Side-chain replacements in an antibody Fv modelled against aq_532

The target was the uncharacterized protein aq_532 from Aquifex aeolicus.

Target sequence: SDYLLRAESLFSQLKDANAKEETPYLYGKVKGYYEAIKLYAVEYKEDRIKTLFTLMSKNTKKAVRGAYTEREPLTELITFEPRVYFEEYCDGIMDECFYEKHYEKEKFIELVDYFSLKRRVEFLRNHEGKYCAPFDFGMAEALFNAVSLELMQEKPDEKVLIALREKLEPILVMAEEKLRYAMKKELPCYRNRLSEHIGYWKP

Starting Fv, with heavy and light chains each numbered sequentially: VH: QVTLKESGPTLVKPTQTLTLTCTFSGFSLSTFGVGVAWIRQPPGKALEWLADIYWDDDEYYYPALKNRLTITKDTSKNQVVLTMTNMDPVDTATYYCARIEGYYDSQGPFDYWGQGTLVTVSS VL: EIVLTQSPDFQSVTPKEKVTITCRASQRIGNYIHWYQQKPDQYPKLLIKYASESTSGVPSRFSGSGSGTDFTLTINSLEAEDAATYYCQQSYSWPYTFGQGTKVEIK

A model of the two together, with the target as the first chain:
Amino acid sequence: SDYLLRAESLFSQLKDANAKEETPYLYGKVKGYYEAIKLYAVEYKEDRIKTLFTLMSKNTKKAVRGAYTEREPLTELITFEPRVYFEEYCDGIMDECFYEKHYEKEKFIELVDYFSLKRRVEFLRNHEGKYCAPFDFGMAEALFNAVSLELMQEKPDEKVLIALREKLEPILVMAEEKLRYAMKKELPCYRNRLSEHIGYWKP
Amino acid sequence: QVTLKESGPTLVKPTQTLTLTCTFSGFSLSTFGVGVAWIRQPPGKALEWLADIYWDDDEYYYPALKNRLTITKDTSKNQVVLTMTNMDPVDTATYYCARIEGYYDSQGPFDYWGQGTLVTVSS
Amino acid sequence: EIVLTQSPDFQSVTPKEKVTITCRASQRIGNYIHWYQQKPDQYPKLLIKYASESTSGVPSRFSGSGSGTDFTLTINSLEAEDAATYYCQQSYSWPYTFGQGTKVEIK
């Protein structure tokens, strides 16, 4: 579609700016949005493609600018915050009542194991994932954002959620492995853990 | 219906600061993806992009003029303001504000334009 | 900075004939090229976006093509109301730039 051609042009812009080397986190994020757009193009869901393309375009601009300014900021993290409600269940024989916790869109949340994905992405984000696994973390973050946006739809598409999860899982695992290795070896990219591990005092 | 209109002084002396206001309707700068740009056209010459600002407060400037330009927005008033310092006769031009087709592409075209305002810089 | 060079600078064309305007970019810009029409004393109006996509309200006689560095705006059968200056504009890279313009007149 027209959006796929535009997305390919954005990716060419990143290559011209050497973004894979200069801004790997943003490069990965743009790549993740591109992969999500390709999934939606099969289903021709124009409203979802437009939203993802806007995010892709914005991150492309930041990557191109960052390649010339030596800074690479963390960008958007989109989380779905489901409403919680409780159902009362009473056993008339035992005369006892219990409360059962439920979430809106619980079926879809369980389909992708959303809360686990959220914790894993947030862990990377809070523990130097951008520095220790920039490409994988950026790509995982974008695919996670696509999952969140789909869950926010009135009628989430199960086929798309499964496809997004399947792309997200191996990238997320790779980012987690790189971060775990960096923490274990105390690599320079993991600055927040170095001071605590070595036992030196701070100023 | 989307409309944009430029307002500000039409005559400015060299070294003075130009302040132009773009007032628009039919869309909001709080809408995801939307941006507004300033473009100028010297008499008889080509169009020149100056700056733009987006719904998320990102702002970008023509590099050669970045030290002279400031773009700001007031989303509640549907206004975008351009300030250009140290005006010179070569800055004489028609100044336009335009909406970026930004619902889904922050590098999109300028799909709606104001009518423009001619700013003359002379002593 | 990406330079866009339009050709020709000027055309005088018999009504109903085909008009071809070219825009050459100094580097690859994918399809991030847009075309505008500016009639005398008027503001520019968007005709074609992303090299070949029509915009609403634009007559079907206007079409765009090309990719990479070489782009073309075609007016299939020129009408009197099409007398104007046409500009290409790239939004691929900083700063966004315009071509120098091509003036089209009715012969």

All structures and binding outcomes were computed, and none was measured.

Trial 1. The replacements were heavy Tyr60→Ala in CDR-H2 and heavy Asp105→Trp in CDR-H3. The starting Fv, which served as the reference, could not be placed reliably on the target, so neither old residue had assignable contacts. Once both were replaced, the Fv was predicted to grip the target as poorly as before. It still had no dependable pose to interpret, and the reference was kept.

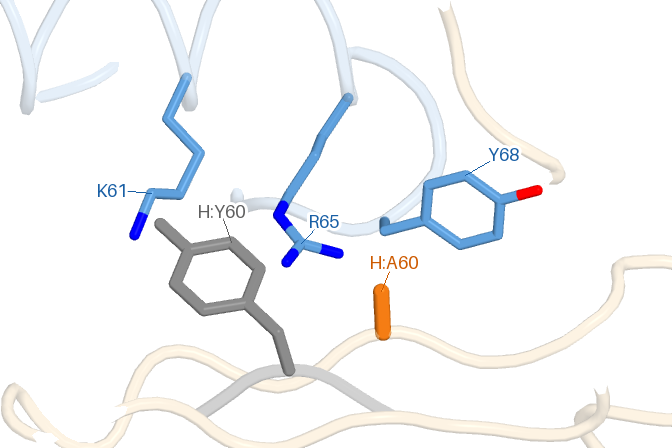
Heavy Tyr60→Ala with target Lys61, Arg65 and Tyr68, showing the old side chain in gray, the new one in orange and target residues in blue. Here and below, any dashes link polar atoms that lie close in one sampled model; the text counts only contacts that most of the models share.

Trial 2. Heavy Tyr60→Asp was paired with light Tyr50→Glu in CDR-L2, again with no contacts assignable to the old residues. Swapping in the two acids left the Fv a far stronger predicted binder, and it became the reference. Heavy Asp60 formed salt bridges with target Lys61 and Arg65 and lay against the arginine, while light Glu50 paired with target Arg6. Matching these basic helical surfaces with negative charge probably helped to settle the pose, although neither replacement was tested alone.

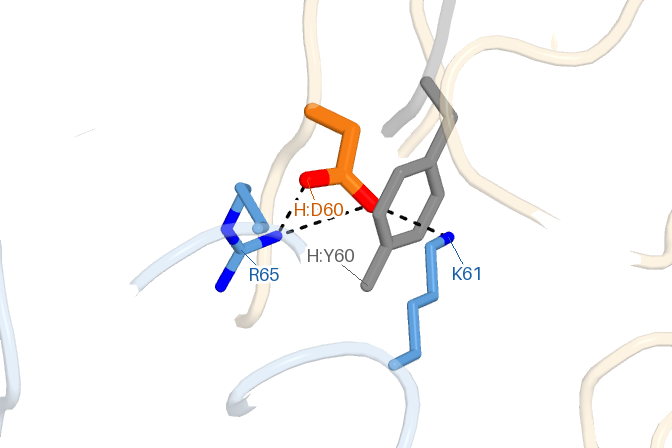
Heavy Tyr60→Asp with target Lys61 and Arg65.

Trial 3. The heavy chain received Phe32→Lys in CDR-H1, Tyr54→Glu in CDR-H2 and Gly102→Asn in CDR-H3. The phenylalanine had rested on target Thr51, Thr54 and Leu55, the tyrosine had lain along target Lys58 and hydrogen-bonded to Lys61, and the glycine had grazed target Thr54. The prediction for this set was a far worse binder, and it was discarded. No reliable pose remained. Exchanging two aromatic rings for flexible, charged side chains may have removed necessary packing, but the asparagine could also have contributed.

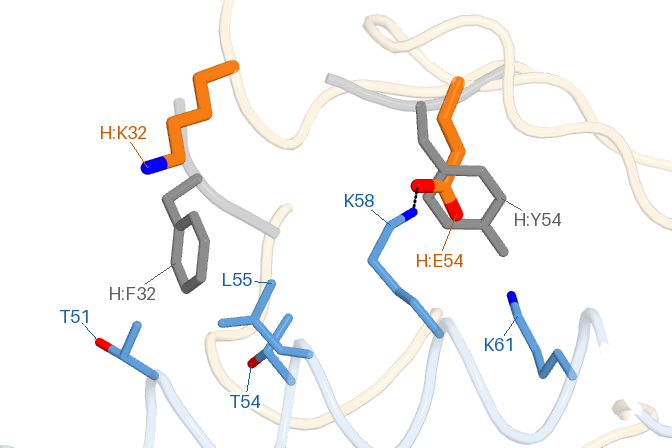
Heavy Tyr54→Glu and Phe32→Lys with target Thr51, Thr54, Leu55, Lys58 and Lys61.

Trial 4. Heavy Ser106→Ala in CDR-H3 was combined with light Arg28→Ser in CDR-L1 and light Tyr96→Trp in CDR-L3. Heavy Ser106 had hydrogen-bonded to target Ser57 and the Lys58 backbone, light Arg28 had no persistent partner, and light Tyr96 had only brushed target Lys61. According to the structural model, the replacements left binding essentially unaffected, and the reference stood. Heavy Ala106 kept a backbone hydrogen bond to target Ser57 and sat against Ser57 and Lys58, while light Trp96 made fuller contact with target Lys61. The lost hydroxyl bonds either mattered little or were perhaps offset by the added packing.

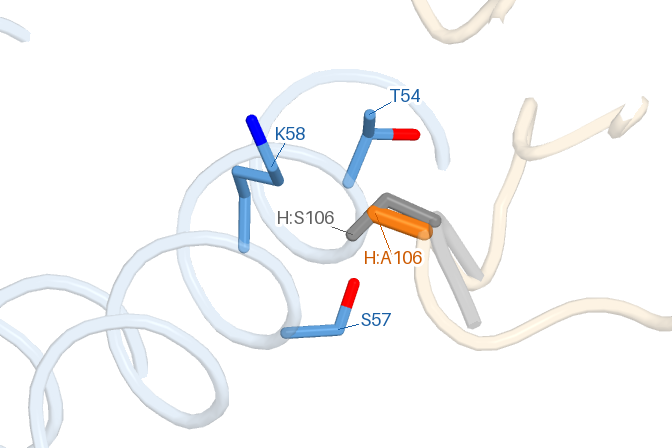
Heavy Ser106→Ala with target Thr54, Ser57 and Lys58.

Trial 5. Light Ser93→Tyr was made alone in CDR-L3, where the serine had been in marginal contact with target Val64. With this replacement, the Fv was predicted to bind far more loosely than the reference, which was retained. The complex no longer had a well-defined arrangement. The larger ring may have been hard to accommodate in this Fv, but the contacts did not explain so large a loss.

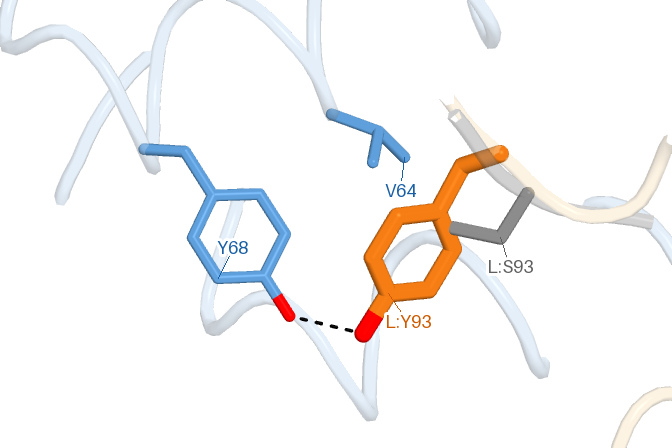
Light Ser93→Tyr with target Val64 and Tyr68.

Trial 6. Light Ser93→Tyr was next combined with heavy Gly102→Ala. The old residues had just reached target Val64 and Thr54, respectively. Predicted binding, given this pair, dropped steeply, and the reference was unchanged. The Fv again could not be placed with confidence, so an added methyl group in CDR-H3 did not appear to compensate for the tyrosine.

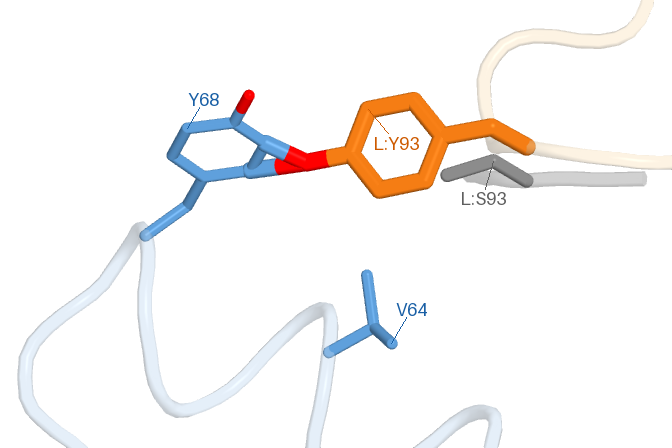
Light Ser93→Tyr, one of the paired replacements, with target Val64 and Tyr68.

Trial 7. Light Ser93→Tyr was combined with light Glu50→Tyr, which restored the starting residue. The serine had skimmed target Val64, and the glutamate had formed a salt bridge with target Arg6. Once these replacements were made, the Fv was predicted to grip the target more tightly, and it became the reference. Light Tyr93 lay against target Asp16 and Val64, and light Tyr50 against target Arg6. Elsewhere, light Arg28 gained a salt bridge with target Asp16, heavy Ser106 gained a hydrogen bond to the target Thr54 backbone, and heavy Lys66 was no longer near the like-charged target Arg71. This Fv differed from that of trial 5 only at light position 50, so the residue there evidently governed whether light Tyr93 was tolerated, perhaps through a shift in docking.

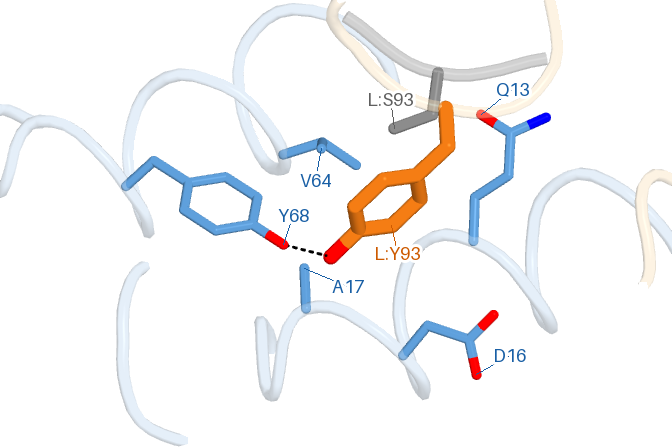
Light Ser93→Tyr with target Gln13, Asp16, Ala17, Val64 and Tyr68.

Trial 8. The replacements were heavy Phe32→Lys, heavy Tyr54→Ile and light Tyr92→Leu. Heavy Phe32 had covered target Thr51, Thr54 and Leu55, and heavy Tyr54 had engaged target Lys58 and Lys61. Light Tyr92 had rested on target Ser12 and Gln13, with hydrogen bonds to Gln13 and Asp16. Swapping in this set left a far weaker predicted binder, which was not carried forward. It had no trustworthy pose. The combined loss of three rings and both tyrosine hydroxyls was a plausible cause. Heavy Lys32 was shared with trial 3 but was never examined alone.

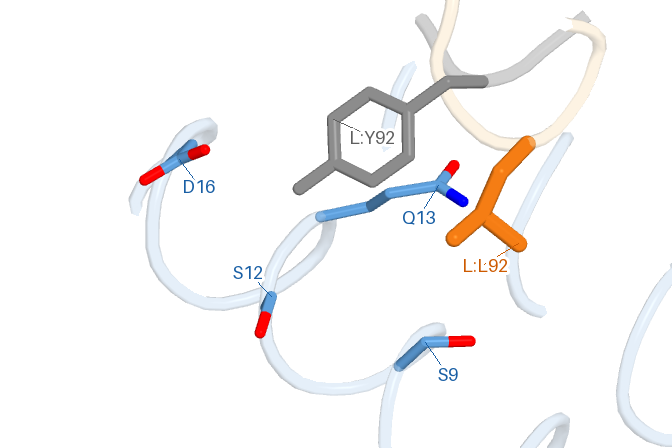
Light Tyr92→Leu with target Ser9, Ser12, Gln13 and Asp16.

Trial 9. Heavy Phe32→His and Tyr104→Asn were made with light Tyr93→Trp and Trp94→His. Heavy Phe32 had contacted target Thr51, Thr54 and Leu55. Heavy Tyr104 had nestled among target Arg6, Lys50 and Phe53, hydrogen-bonding to Asp2, the Tyr3 backbone and, through its own backbone, Thr54. Light Tyr93 had touched target Asp16 and Val64, and light Trp94 target Arg65, Tyr68 and Thr69. The computed result was a far worse binder, and the reference was kept. No new contacts could be assigned reliably. Asparagine was probably too short to span the helices as heavy Tyr104 had, although any of the four replacements could have been responsible.

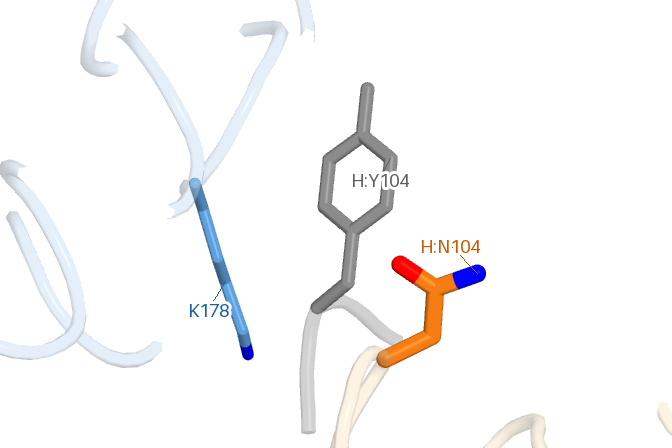
Heavy Tyr104→Asn with target Lys178, with the old Fv superimposed on the new pose.

Trial 10. Heavy Gly102→Ser accompanied light Trp94→Leu and Tyr96→Trp. The glycine had grazed target Thr54, the tryptophan had covered target Arg65, Tyr68 and Thr69, and the tyrosine had leaned on target Lys61. According to the structural model, these replacements greatly decreased binding, and they were not adopted. Heavy Ser102 still scarcely reached target Thr54, while light Leu94 and Trp96 both met target Lys61. That lysine paired with heavy Asp58 in place of heavy Asp52, and heavy Asp60 stopped packing against target Arg65. Heavy Tyr104 lost its hydrogen bond to target Asp2, although CDR-H3 gained contact with target Tyr3 and Phe53. Reduced packing around target Arg65, a disturbed CDR-H3, or both may have caused the loss.

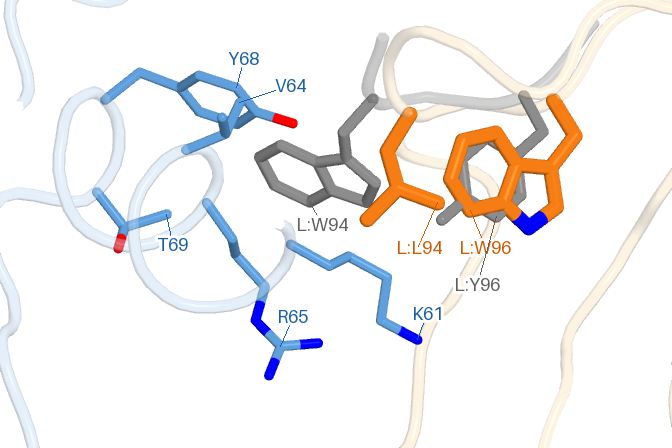
Light Trp94→Leu and Tyr96→Trp with target Lys61, Val64, Arg65, Tyr68 and Thr69.

Trial 11. Light Trp94→Leu and Tyr96→Trp were combined with heavy Gly102→Ala and Ser106→Thr. Heavy Ser106 had touched target Lys58 and hydrogen-bonded to Ser57 and the Thr54 backbone; the other old contacts were as in trial 10. With this set, the Fv was predicted to bind slightly more tightly, and it became the reference. Heavy Thr106 fitted against target Thr54, Ser57 and Lys58, hydrogen-bonding to Ser57 and the Lys58 backbone, while heavy Ala102 remained peripheral. Light Leu94 met target Arg65, light Trp96 met target Lys61, and light Tyr93 gained packing and a hydrogen bond at target Gln13. Threonine's methyl group may have added packing while its hydroxyl preserved polar contacts. However, the difference from trial 10 involved both heavy positions 102 and 106, so neither could take sole credit. The switch from heavy Asp52 to Asp58 and the lost Asp60 packing recurred here, making them unlikely explanations for that earlier drop.

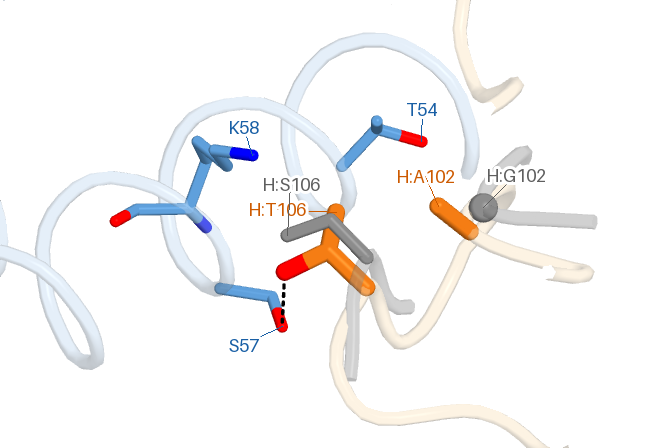
Heavy Ser106→Thr and Gly102→Ala with target Thr54, Ser57 and Lys58.

Trial 12. Heavy Asp60→Glu lengthened the side chain that had formed salt bridges with target Lys61 and Arg65. Predicted binding, given this replacement, stayed about level, and the aspartate was retained. Heavy Glu60 kept both bridges. Elsewhere, gains such as a hydrogen bond from light Tyr32 to target Ser9 accompanied losses such as the bridge from heavy Asp58 to target Lys61. Charge appeared to matter more than exact length at this position.

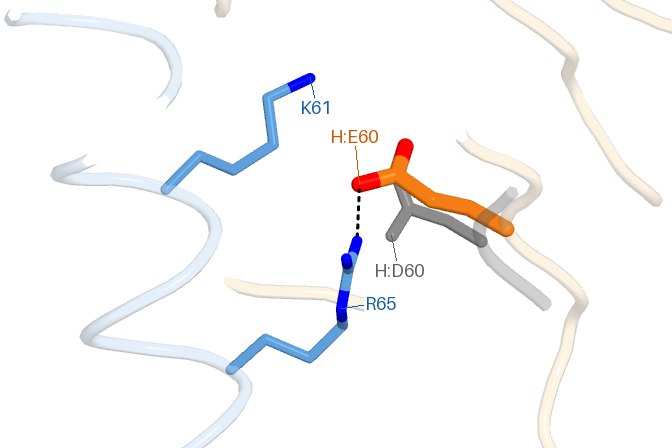
Heavy Asp60→Glu with target Lys61 and Arg65.

Trial 13. Light Arg28→Ser was made alone, at a residue that had been paired with target Asp16. Once it was made, the modelled Fv probably gripped the target more loosely, and the arginine was kept. Light Ser28 found no lasting partner, and heavy Thr106 and Gln107 lost packing against target Ser57 and Lys61, respectively, although other contacts formed. Loss of the salt bridge was the simplest explanation. It also fitted trial 4, where a set containing this replacement was tolerated while the arginine had no bridge to lose.

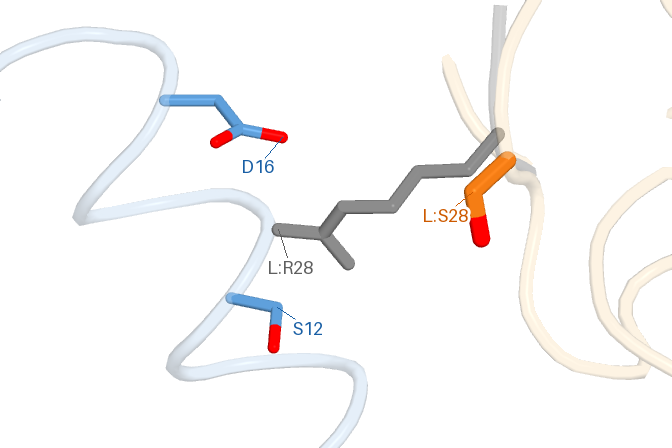
Light Arg28→Ser with target Ser12 and Asp16.

Trial 14. Heavy Thr106→Ser and Gly108→Ser were made in CDR-H3. The threonine had engaged target Thr54, Ser57 and Lys58, whereas the glycine had made no consistent contact. Swapping in the serines left a weaker predicted binder, and the reference stood. Heavy Ser106 still hydrogen-bonded to target Ser57 and Lys58 but no longer touched Thr54, and heavy Ser108 gained no stable contact. Heavy Tyr54 and Asp58 lost packing against target Lys58, as did heavy Trp55 against target Thr54. The missing methyl group or the loss of glycine's backbone freedom may have loosened the fit along this helix.

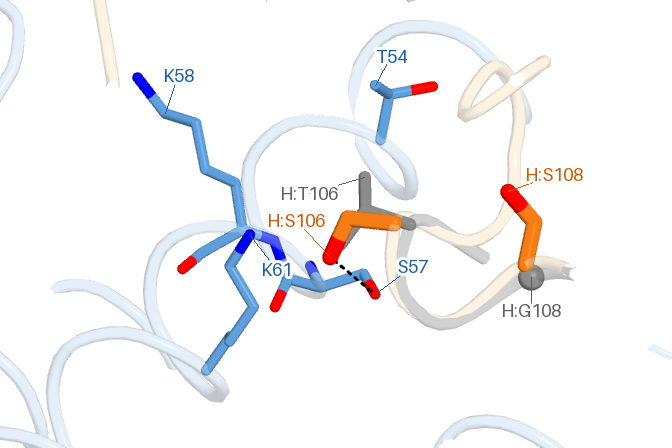
Heavy Thr106→Ser and Gly108→Ser with target Thr54, Ser57, Lys58 and Lys61.

The best design overall came from trial 11 and was predicted to bind far better than the starting Fv, with a confidently modelled interface. It carried heavy Tyr60→Asp, Gly102→Ala and Ser106→Thr, and light Ser93→Tyr, Trp94→Leu and Tyr96→Trp.

Final Fv: VH: QVTLKESGPTLVKPTQTLTLTCTFSGFSLSTFGVGVAWIRQPPGKALEWLADIYWDDDEDYYPALKNRLTITKDTSKNQVVLTMTNMDPVDTATYYCARIEAYYDTQGPFDYWGQGTLVTVSS VL: EIVLTQSPDFQSVTPKEKVTITCRASQRIGNYIHWYQQKPDQYPKLLIKYASESTSGVPSRFSGSGSGTDFTLTINSLEAEDAATYYCQQSYYLPWTFGQGTKVEIK

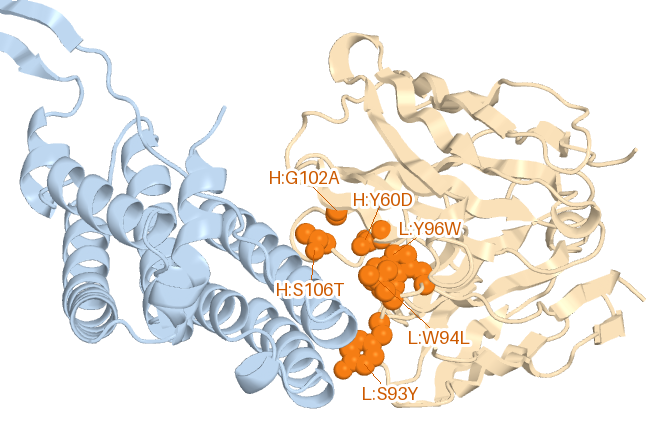
The final complex, with the target in pale blue, the Fv in pale orange and side chains that differ from the start as orange spheres.

The predictions favored an acidic CDR-H2, with heavy Asp56, Asp58 and either Asp or Glu at position 60 facing target Lys58, Lys61, Lys62 and Arg65. They also favored aromatic packing by heavy Phe32, Tyr54, Trp55 and Tyr104 along the target helix from Lys50 to Lys58, and a small residue at heavy 106, best Thr in company with heavy Ala102. On the light chain, the preferred arrangement placed Arg28, Tyr92 and Tyr93 around target Gln13 and Asp16, and paired light Glu53 with target Arg6. Hydrophobic side chains at light 94 and 96 lay against target Arg65 and Lys61.

The predictions disfavored light Tyr93 alongside light Glu50, and probably the removal of light Arg28 once it had a partner. They also disfavored sets that replaced the aromatics at heavy 32, 54 and 104 or light 92, or that put polar residues at heavy 102 or 108, although those positions were changed only in combination with others.